Side-chain swaps in a minibinder against a copper chaperone

The target was a copper chaperone from Methylococcales.

Target sequence: MELIVLKVTGMKCGGCEKSVEDQLAELVGVVSVNASHQTDSVDIQYDDSKVQLEQFHSCLAGLNYPSSLSESSR

Starting binder sequence: MDFEEIMRMLKSGEMDVEDAANHAKNNVIILVQKGKDEEALRMGSDQLEKLKEYAKRNGFPPEKSKSFNAFIKILEIVAARR

Backbone model:
């Protein structure tokens, strides 16, 4: 079980947060998602044997929300 | 952002206490990503308690906050990893 935070910009309200949370939660292996437009971040608890970081970036890109690892990750 | 800056913005009114809790929580997650689980737990526990005290002093009940509850859950996850 892994824990990660992504920088995700473009979310402007609670509705945007909900959309991001719902879409990421549909990925098999995702246990929890918390999105915040006030901190431009999405934190995810997931099973790294079932889902990978690239799938999170792809999902968010499909919603037109650019994403990257938080600055302390490469 | 580091906790010193979070508290400065909170006290100046630039940031509300829920935003501060989210920033502090994210800093904990970053330490976990670096493999520093023990440091993340110590730092996060200390910062959560300080933010709870601030919230209570200003009439905001942290037990009813999505942000504070999310922070508590993250610390529980980190503690379980030990």
């Amino acid at each position: 079980m892994e824990l990660i935070v992504l920088k995700v910009t473009g979310m402007k309200c609670g509705g945007c947060e909900k959309s991001v949370e719902d879409q990421l939660a549909e990925l098999v292996g995702v246990v929890s998602v918390n999105a915040s437009h006030q901190t431009d971040s999405v934190d995810i608890q997931y099973d790294d044997s079932k889902v990978q970081l690239e799938q999170f970036h792809s999902c968010l890109a499909g919603l037109n929300y650019p994403s990257s690892l938080s600055e302390s990750s490469r | 952002m580091d906790f010193e800056e979070i508290m400065r913005m909170l006290k100046s009114g630039e940031m509300d206490v829920e935003d501060a809790a989210n920033h502090a929580k994210n800093n904990v997650i970053i330490l976990v990503q670096k493999g520093k689980d023990e440091e993340a737990l110590r730092m996060g526990s200390d910062q959560l308690e300080k933010l709870k005290e601030y919230a209570k002093r200003n009439g905001f009940p942290p037990e009813k906050s999505k942000s504070f509850n999310a922070f508590i859950k993250i610390l529980e996850i980190v503690a379980a990893r030990r």

Structures and outcomes alike were computed, so every verdict reflects a predicted interface and not a measured affinity.

Trial 1 swapped the binder's aspartate 19 to tryptophan and lysine 25 to leucine. Relative to the template (the best design so far, here the starting one), the pair greatly weakened the predicted association. Asp19 had hydrogen-bonded to target Gln38, and Lys25 had formed a salt bridge with target Asp43. The variant could not be placed reliably, perhaps because leucine cannot pair with a charge or because tryptophan was too bulky.

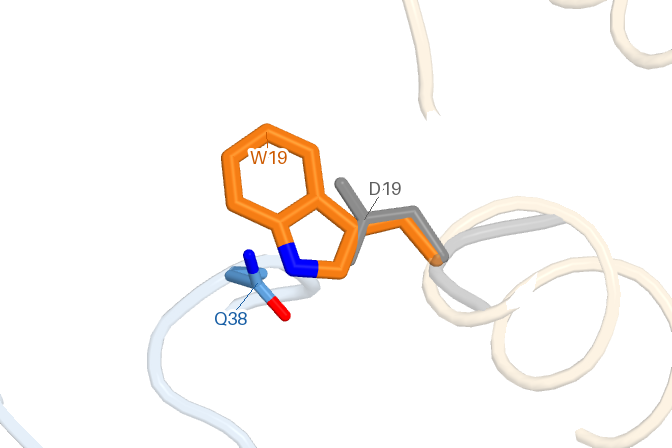
Aspartate 19 to tryptophan, overlaid on the earlier pose near target Gln38, with the old side chain gray, the new one orange and the target blue. Here and below, any dashes link polar atoms that lie close in one sampled model; the text goes by what most predictions agree on, which may be fewer bonds.

Trial 2 changed asparagine 22 to lysine, lysine 25 to serine and lysine 73 to threonine. In the model, this left the binder far worse at binding, with no dependable pose. Asn22 had rested against target Thr39, while Lys73 had only grazed target Ser32. Removing Lys25 was common to both trials, suggesting that its salt bridge mattered.

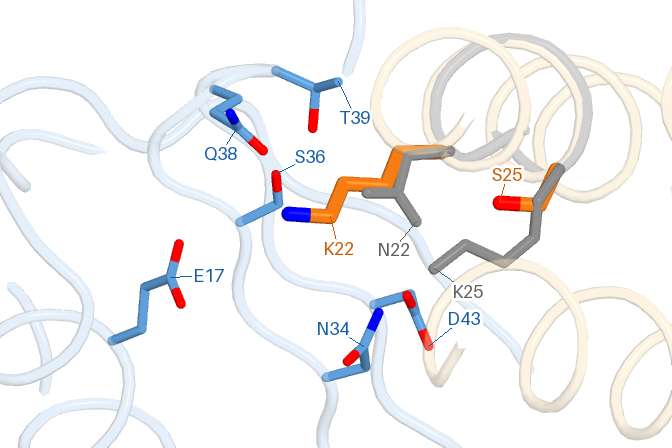
Asparagine 22 to lysine and lysine 25 to serine, overlaid on the earlier pose near target Thr39 and Asp43.

Trial 3 combined asparagine 26 to histidine, lysine 66 to methionine and isoleucine 77 to valine. Predicted binding went down sharply, and the new contacts were uncertain. Asn26 had hydrogen-bonded to target Ser41, Lys66 had paired with target Glu21, and Ile77 had leaned on target Gln45. Disturbing either polar contact could have caused the loss.

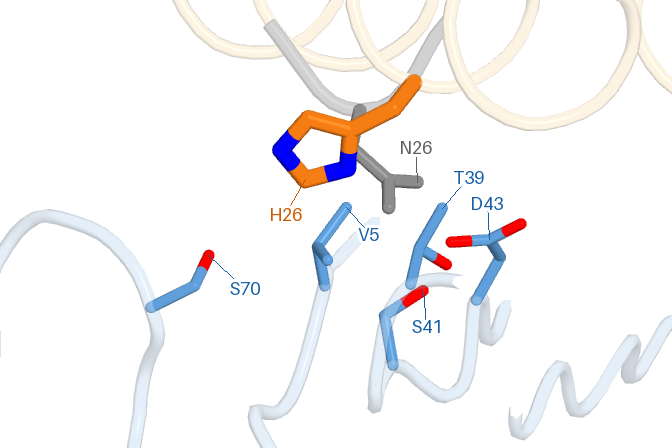
Asparagine 26 to histidine, with target Val5, Ser41 and Asp43.

Trial 4 swapped isoleucine 30 to valine, valine 78 to alanine and arginine 81 to glutamate. Carrying these, the modelled complex appeared less stable than the template and lacked a convincing arrangement. Ile30 had brushed target Val5 and Ser70, Val78 had brushed target Leu3, and Arg81 had hydrogen-bonded to the backbone of target Met1. Both the thinner hydrophobic surface and the reversed charge were plausible causes.

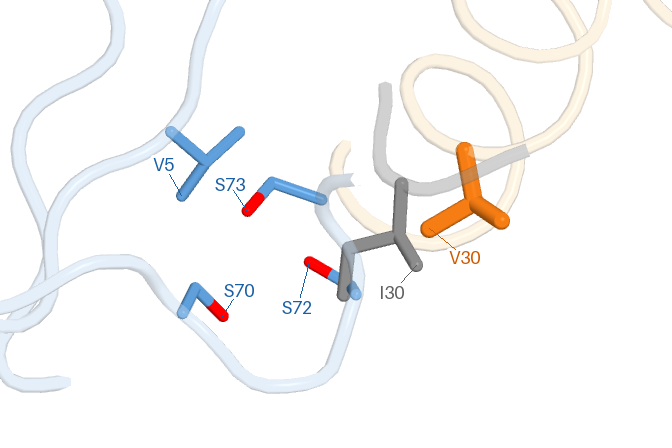
Isoleucine 30 to valine, with target Val5, Ser70 and Ser72.

Trial 5 changed aspartate 19 to valine and isoleucine 77 to valine. Predicted affinity improved, and this became the template. Val19 gave up the hydrogen bond to target Gln38 but still lay against it. Val77 touched target Leu3 as well as Gln45, and binder Asn22 gained a hydrogen bond to target Thr39. The two swaps may together have let the helices settle more snugly.

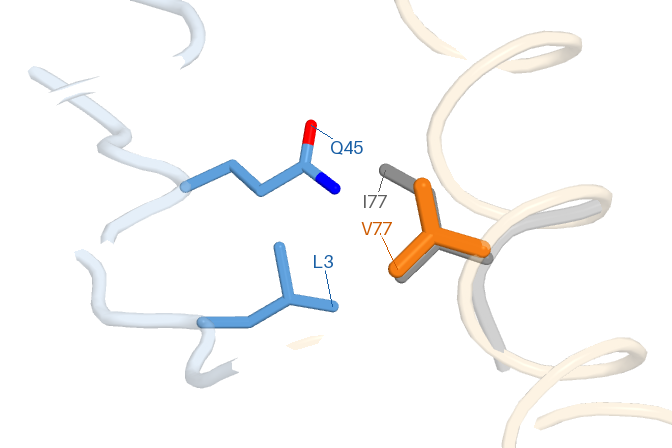
Isoleucine 77 to valine, with target Leu3 and Gln45.

Trial 6 combined arginine 42 to glutamate, glutamine 47 to aspartate and arginine 81 to methionine. Relative to the template, these greatly weakened the predicted association, leaving no trustworthy pose. Only Arg81 had been in steady contact with the target. All three swaps made the binder more negative, which may have suited this acidic target poorly.

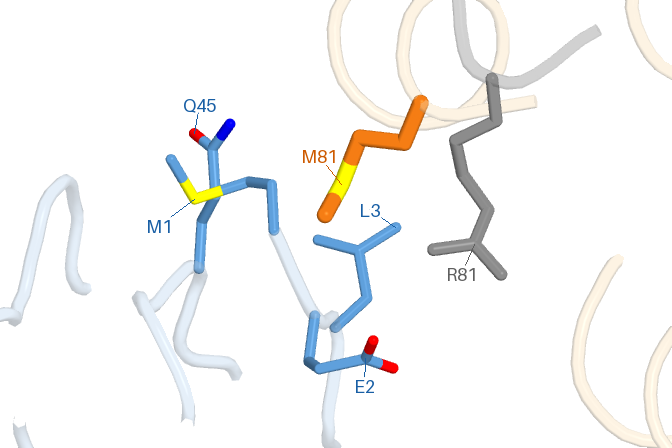
Arginine 81 to methionine, overlaid on the earlier pose near target Met1, Glu2 and Leu3.

Trial 7 swapped asparagine 26 to histidine, glutamine 33 to tryptophan and alanine 70 to tyrosine. The modelled binder appeared far worse at binding and found no clear position. Asn26 had met target Val5 and Ser41, Gln33 had lain against target Ile4 and Glu71, and Ala70 had just reached target Asn34. Each swap introduced a larger, ring-bearing side chain, so crowding was a reasonable guess.

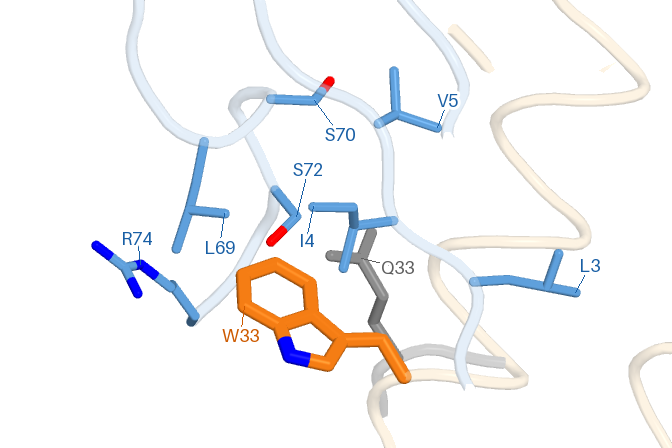
Glutamine 33 to tryptophan, with target Ile4, Val5 and Leu69.

Trial 8 changed asparagine 22 to glycine and histidine 23 to asparagine. Predicted binding stayed about level, and the template was kept. Both positions drew back to a faint touch on target Thr39, losing the hydrogen bond from Asn22, and binder Val77 lost its contact with target Leu3. Close contact with target Thr39 therefore seemed dispensable.

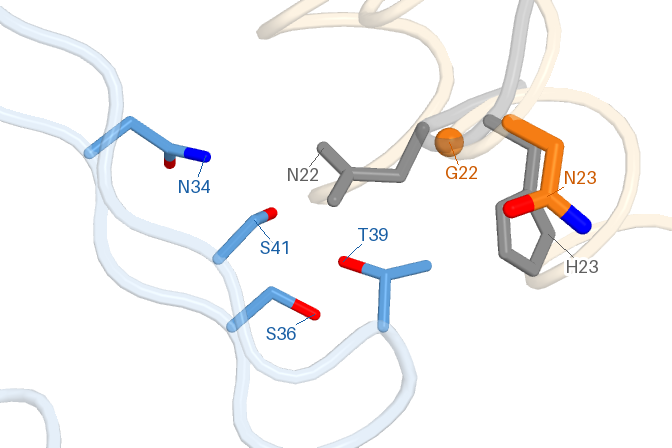
Asparagine 22 to glycine and histidine 23 to asparagine, with target Thr39 and Ser41.

Trial 9 combined aspartate 2 to leucine, valine 17 to proline and arginine 82 to serine. With these, the computed complex appeared more stable, and all three entered the template. Binder positions 2 and 82 lay in loops at the chain ends, and 17 lay in helix 2. None touched the target steadily before or after, so the contacts did not explain the gain.

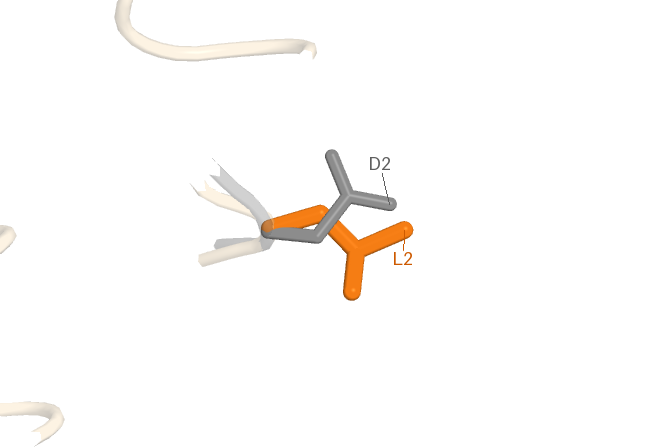
Aspartate 2 to leucine, with no target residue near enough to draw.

Trial 10 swapped asparagine 22 to histidine and valine 78 to threonine. Expected affinity diminished versus the template. There, Asn22 had hydrogen-bonded to target Asn34, Thr39 and Ser41, whereas His22 bonded to target Ser36 and rested on it and Thr39. Thr78, like valine, only skimmed target Leu3. Since glycine had been tolerated at 22, an awkward ring or the added polarity at 78 seemed likelier causes than lost bonds alone.

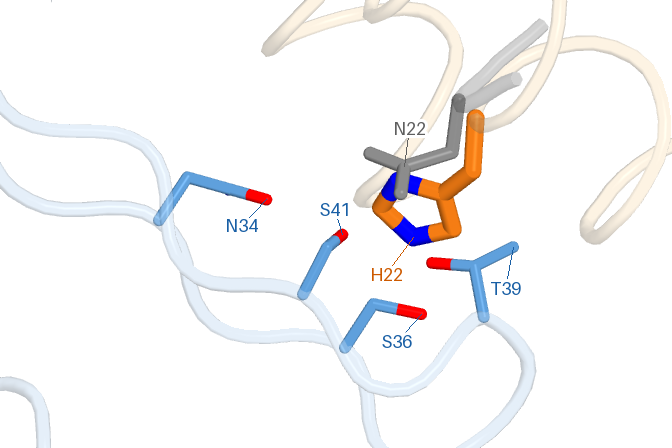
Asparagine 22 to histidine, with target Asn34, Ser36, Thr39 and Ser41.

Trial 11 changed isoleucine 74 to phenylalanine and valine 77 to tyrosine. Compared with the template, the predicted association was much weaker, and no reliable pose emerged. Both original side chains had reached from helix 4 to target Leu3, with Val77 also meeting target Gln45. That patch probably lacked room for two aromatic rings.

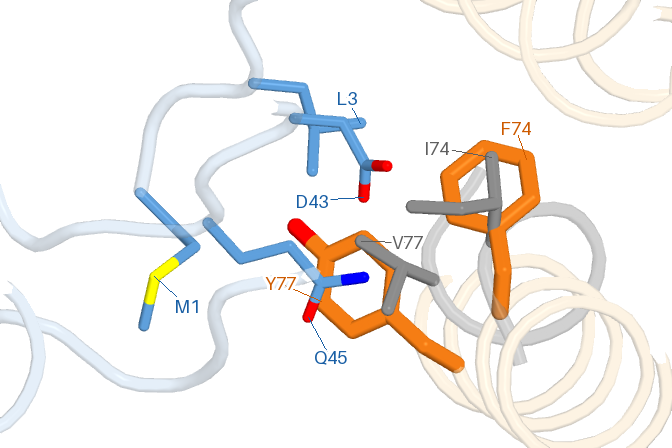
Valine 77 to tyrosine and isoleucine 74 to phenylalanine, with target Leu3 and Gln45.

Trial 12 paired glutamine 33 to tyrosine with lysine 66 to arginine. In the model, these left the binder worse at binding. Tyr33 lay on target Leu69 instead of Ile4. Lys66 had bridged target Glu17 and Glu21 and hydrogen-bonded to the backbone of target Ala35, but arginine kept only the Glu21 bridge. Lysine's compact charged tip may have fitted this site better than arginine's broad, flat one.

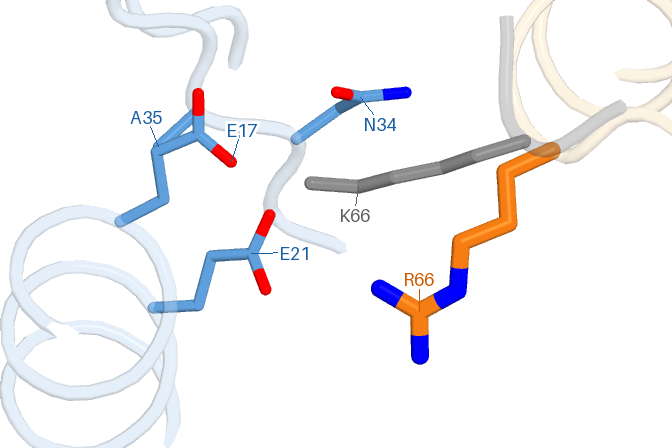
Lysine 66 to arginine, with target Glu17, Glu21 and Ala35.

Trial 13 swapped glutamine 33 to lysine and valine 77 to alanine. Computed binding stayed roughly put, and neither swap was carried forward. Lys33 preserved the contact with target Ile4, plausibly because lysine, like glutamine, has a slender, flexible stem. Ala77 still met target Leu3 but no longer reached Gln45.

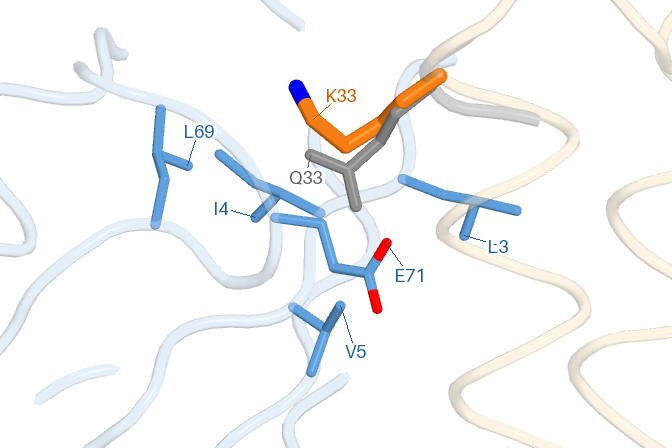
Glutamine 33 to lysine, with target Ile4, Leu69 and Glu71.

Trial 14 changed aspartate 37 to valine and arginine 81 to methionine. Carrying both, the modelled complex appeared more stable, and the variant became the template. Position 37, in helix 3, made no steady target contact either way. Met81 traded arginine's links to target Met1 and Glu2 for hydrophobic contact with target Leu3, which may have helped. Its presence in trial 6 suggested that the earlier loss came from the accompanying swaps or the different template.

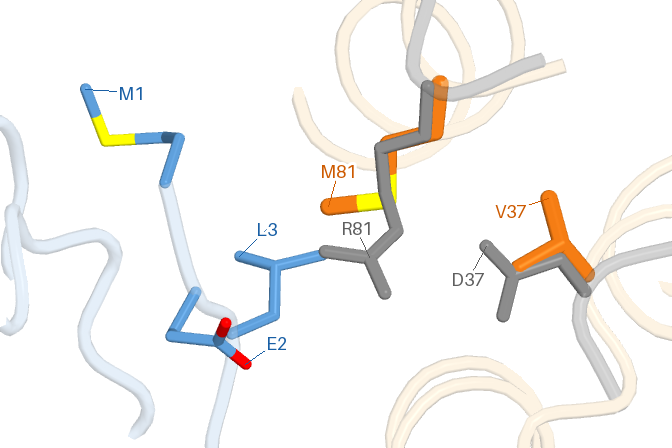
Arginine 81 to methionine and aspartate 37 to valine, with target Met1, Glu2 and Leu3.

Trial 15 paired histidine 23 to tyrosine with lysine 66 to glycine. Predicted affinity fell below the template's. Tyr23 sat against target Thr39 as histidine had, but Gly66 lost the links to target Glu17, Glu21 and Ala35, and binder Ala70 came away from target Asn34. The missing lysine was the likelier cause, and glycine may also have loosened helix 4.

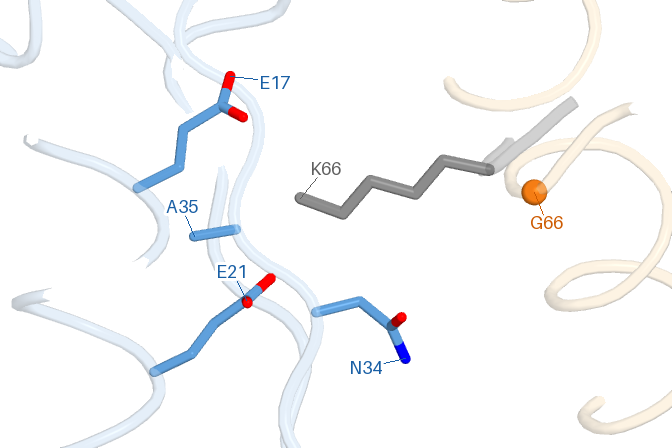
Lysine 66 to glycine, with target Glu17, Glu21, Asn34 and Ala35.

Trial 16 combined glutamine 33 to lysine, lysine 34 to phenylalanine and valine 77 to methionine. Relative to the template, these greatly weakened the predicted association. This time Lys33 left target Ile4 and only grazed Leu69 and Ser70, while Phe34 lost lysine's hydrogen bond to target Ser72. Met77 kept valine's partners, but binder Met81 lost target Leu3, perhaps displaced by its longer neighbor. Lys33 had been tolerated earlier, casting more suspicion on the other swaps.

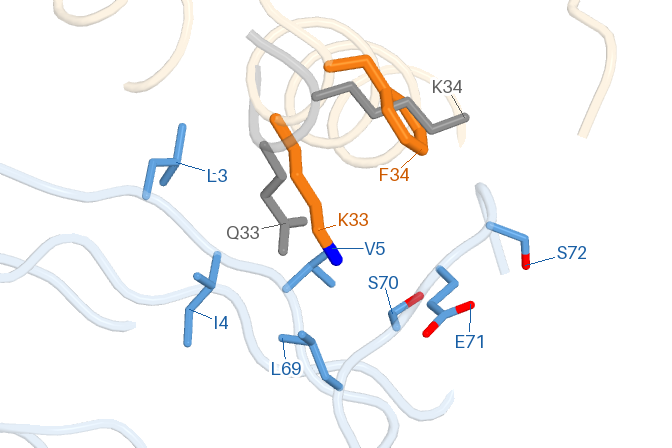
Glutamine 33 to lysine and lysine 34 to phenylalanine, with target Ile4, Leu69, Ser70 and Ser72.

The best design overall came from trial 14 and was predicted to bind far better than the start. It carried Leu2, Pro17, Val19, Val37, Val77, Met81 and Ser82.

Final binder sequence: MLFEEIMRMLKSGEMDPEVAANHAKNNVIILVQKGKVEEALRMGSDQLEKLKEYAKRNGFPPEKSKSFNAFIKILEVVAAMS

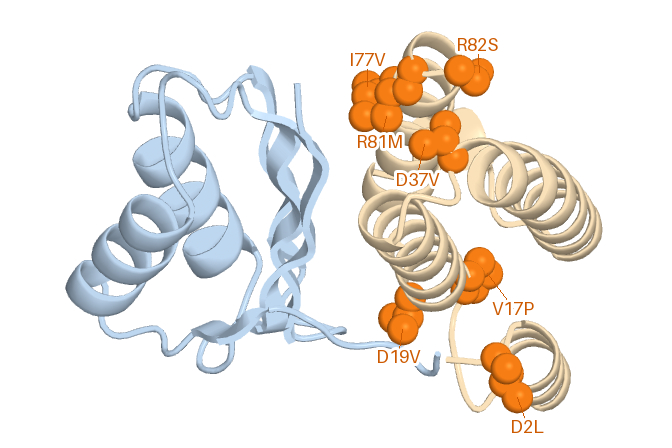
The whole final complex, with the target pale blue, the binder pale orange and side chains that differ from the start as orange spheres.

Although no swap was tested alone, the predictions favored aliphatic contact with the target's first strand, supported by well-placed polar groups. On binder helix 2, Ile29 covered target Leu3, Ile4 and Val5, with Ile30 beside it and a slender side chain at 33 on target Ile4. On helix 4, Ile74, a small residue at 77 and Met81 gathered around target Leu3. The favored polar residues were Lys25 for target Asp43, Asn26 for target Ser41, Lys34 for target Ser72, and Lys66 for target Glu17 and Glu21. Valine served at binder position 19, and 22 and 23 tolerated smaller residues. The predictions disfavored designs that replaced those polar anchors, added several negative charges, or put rings at binder positions 22, 26, 33, 74 or 77.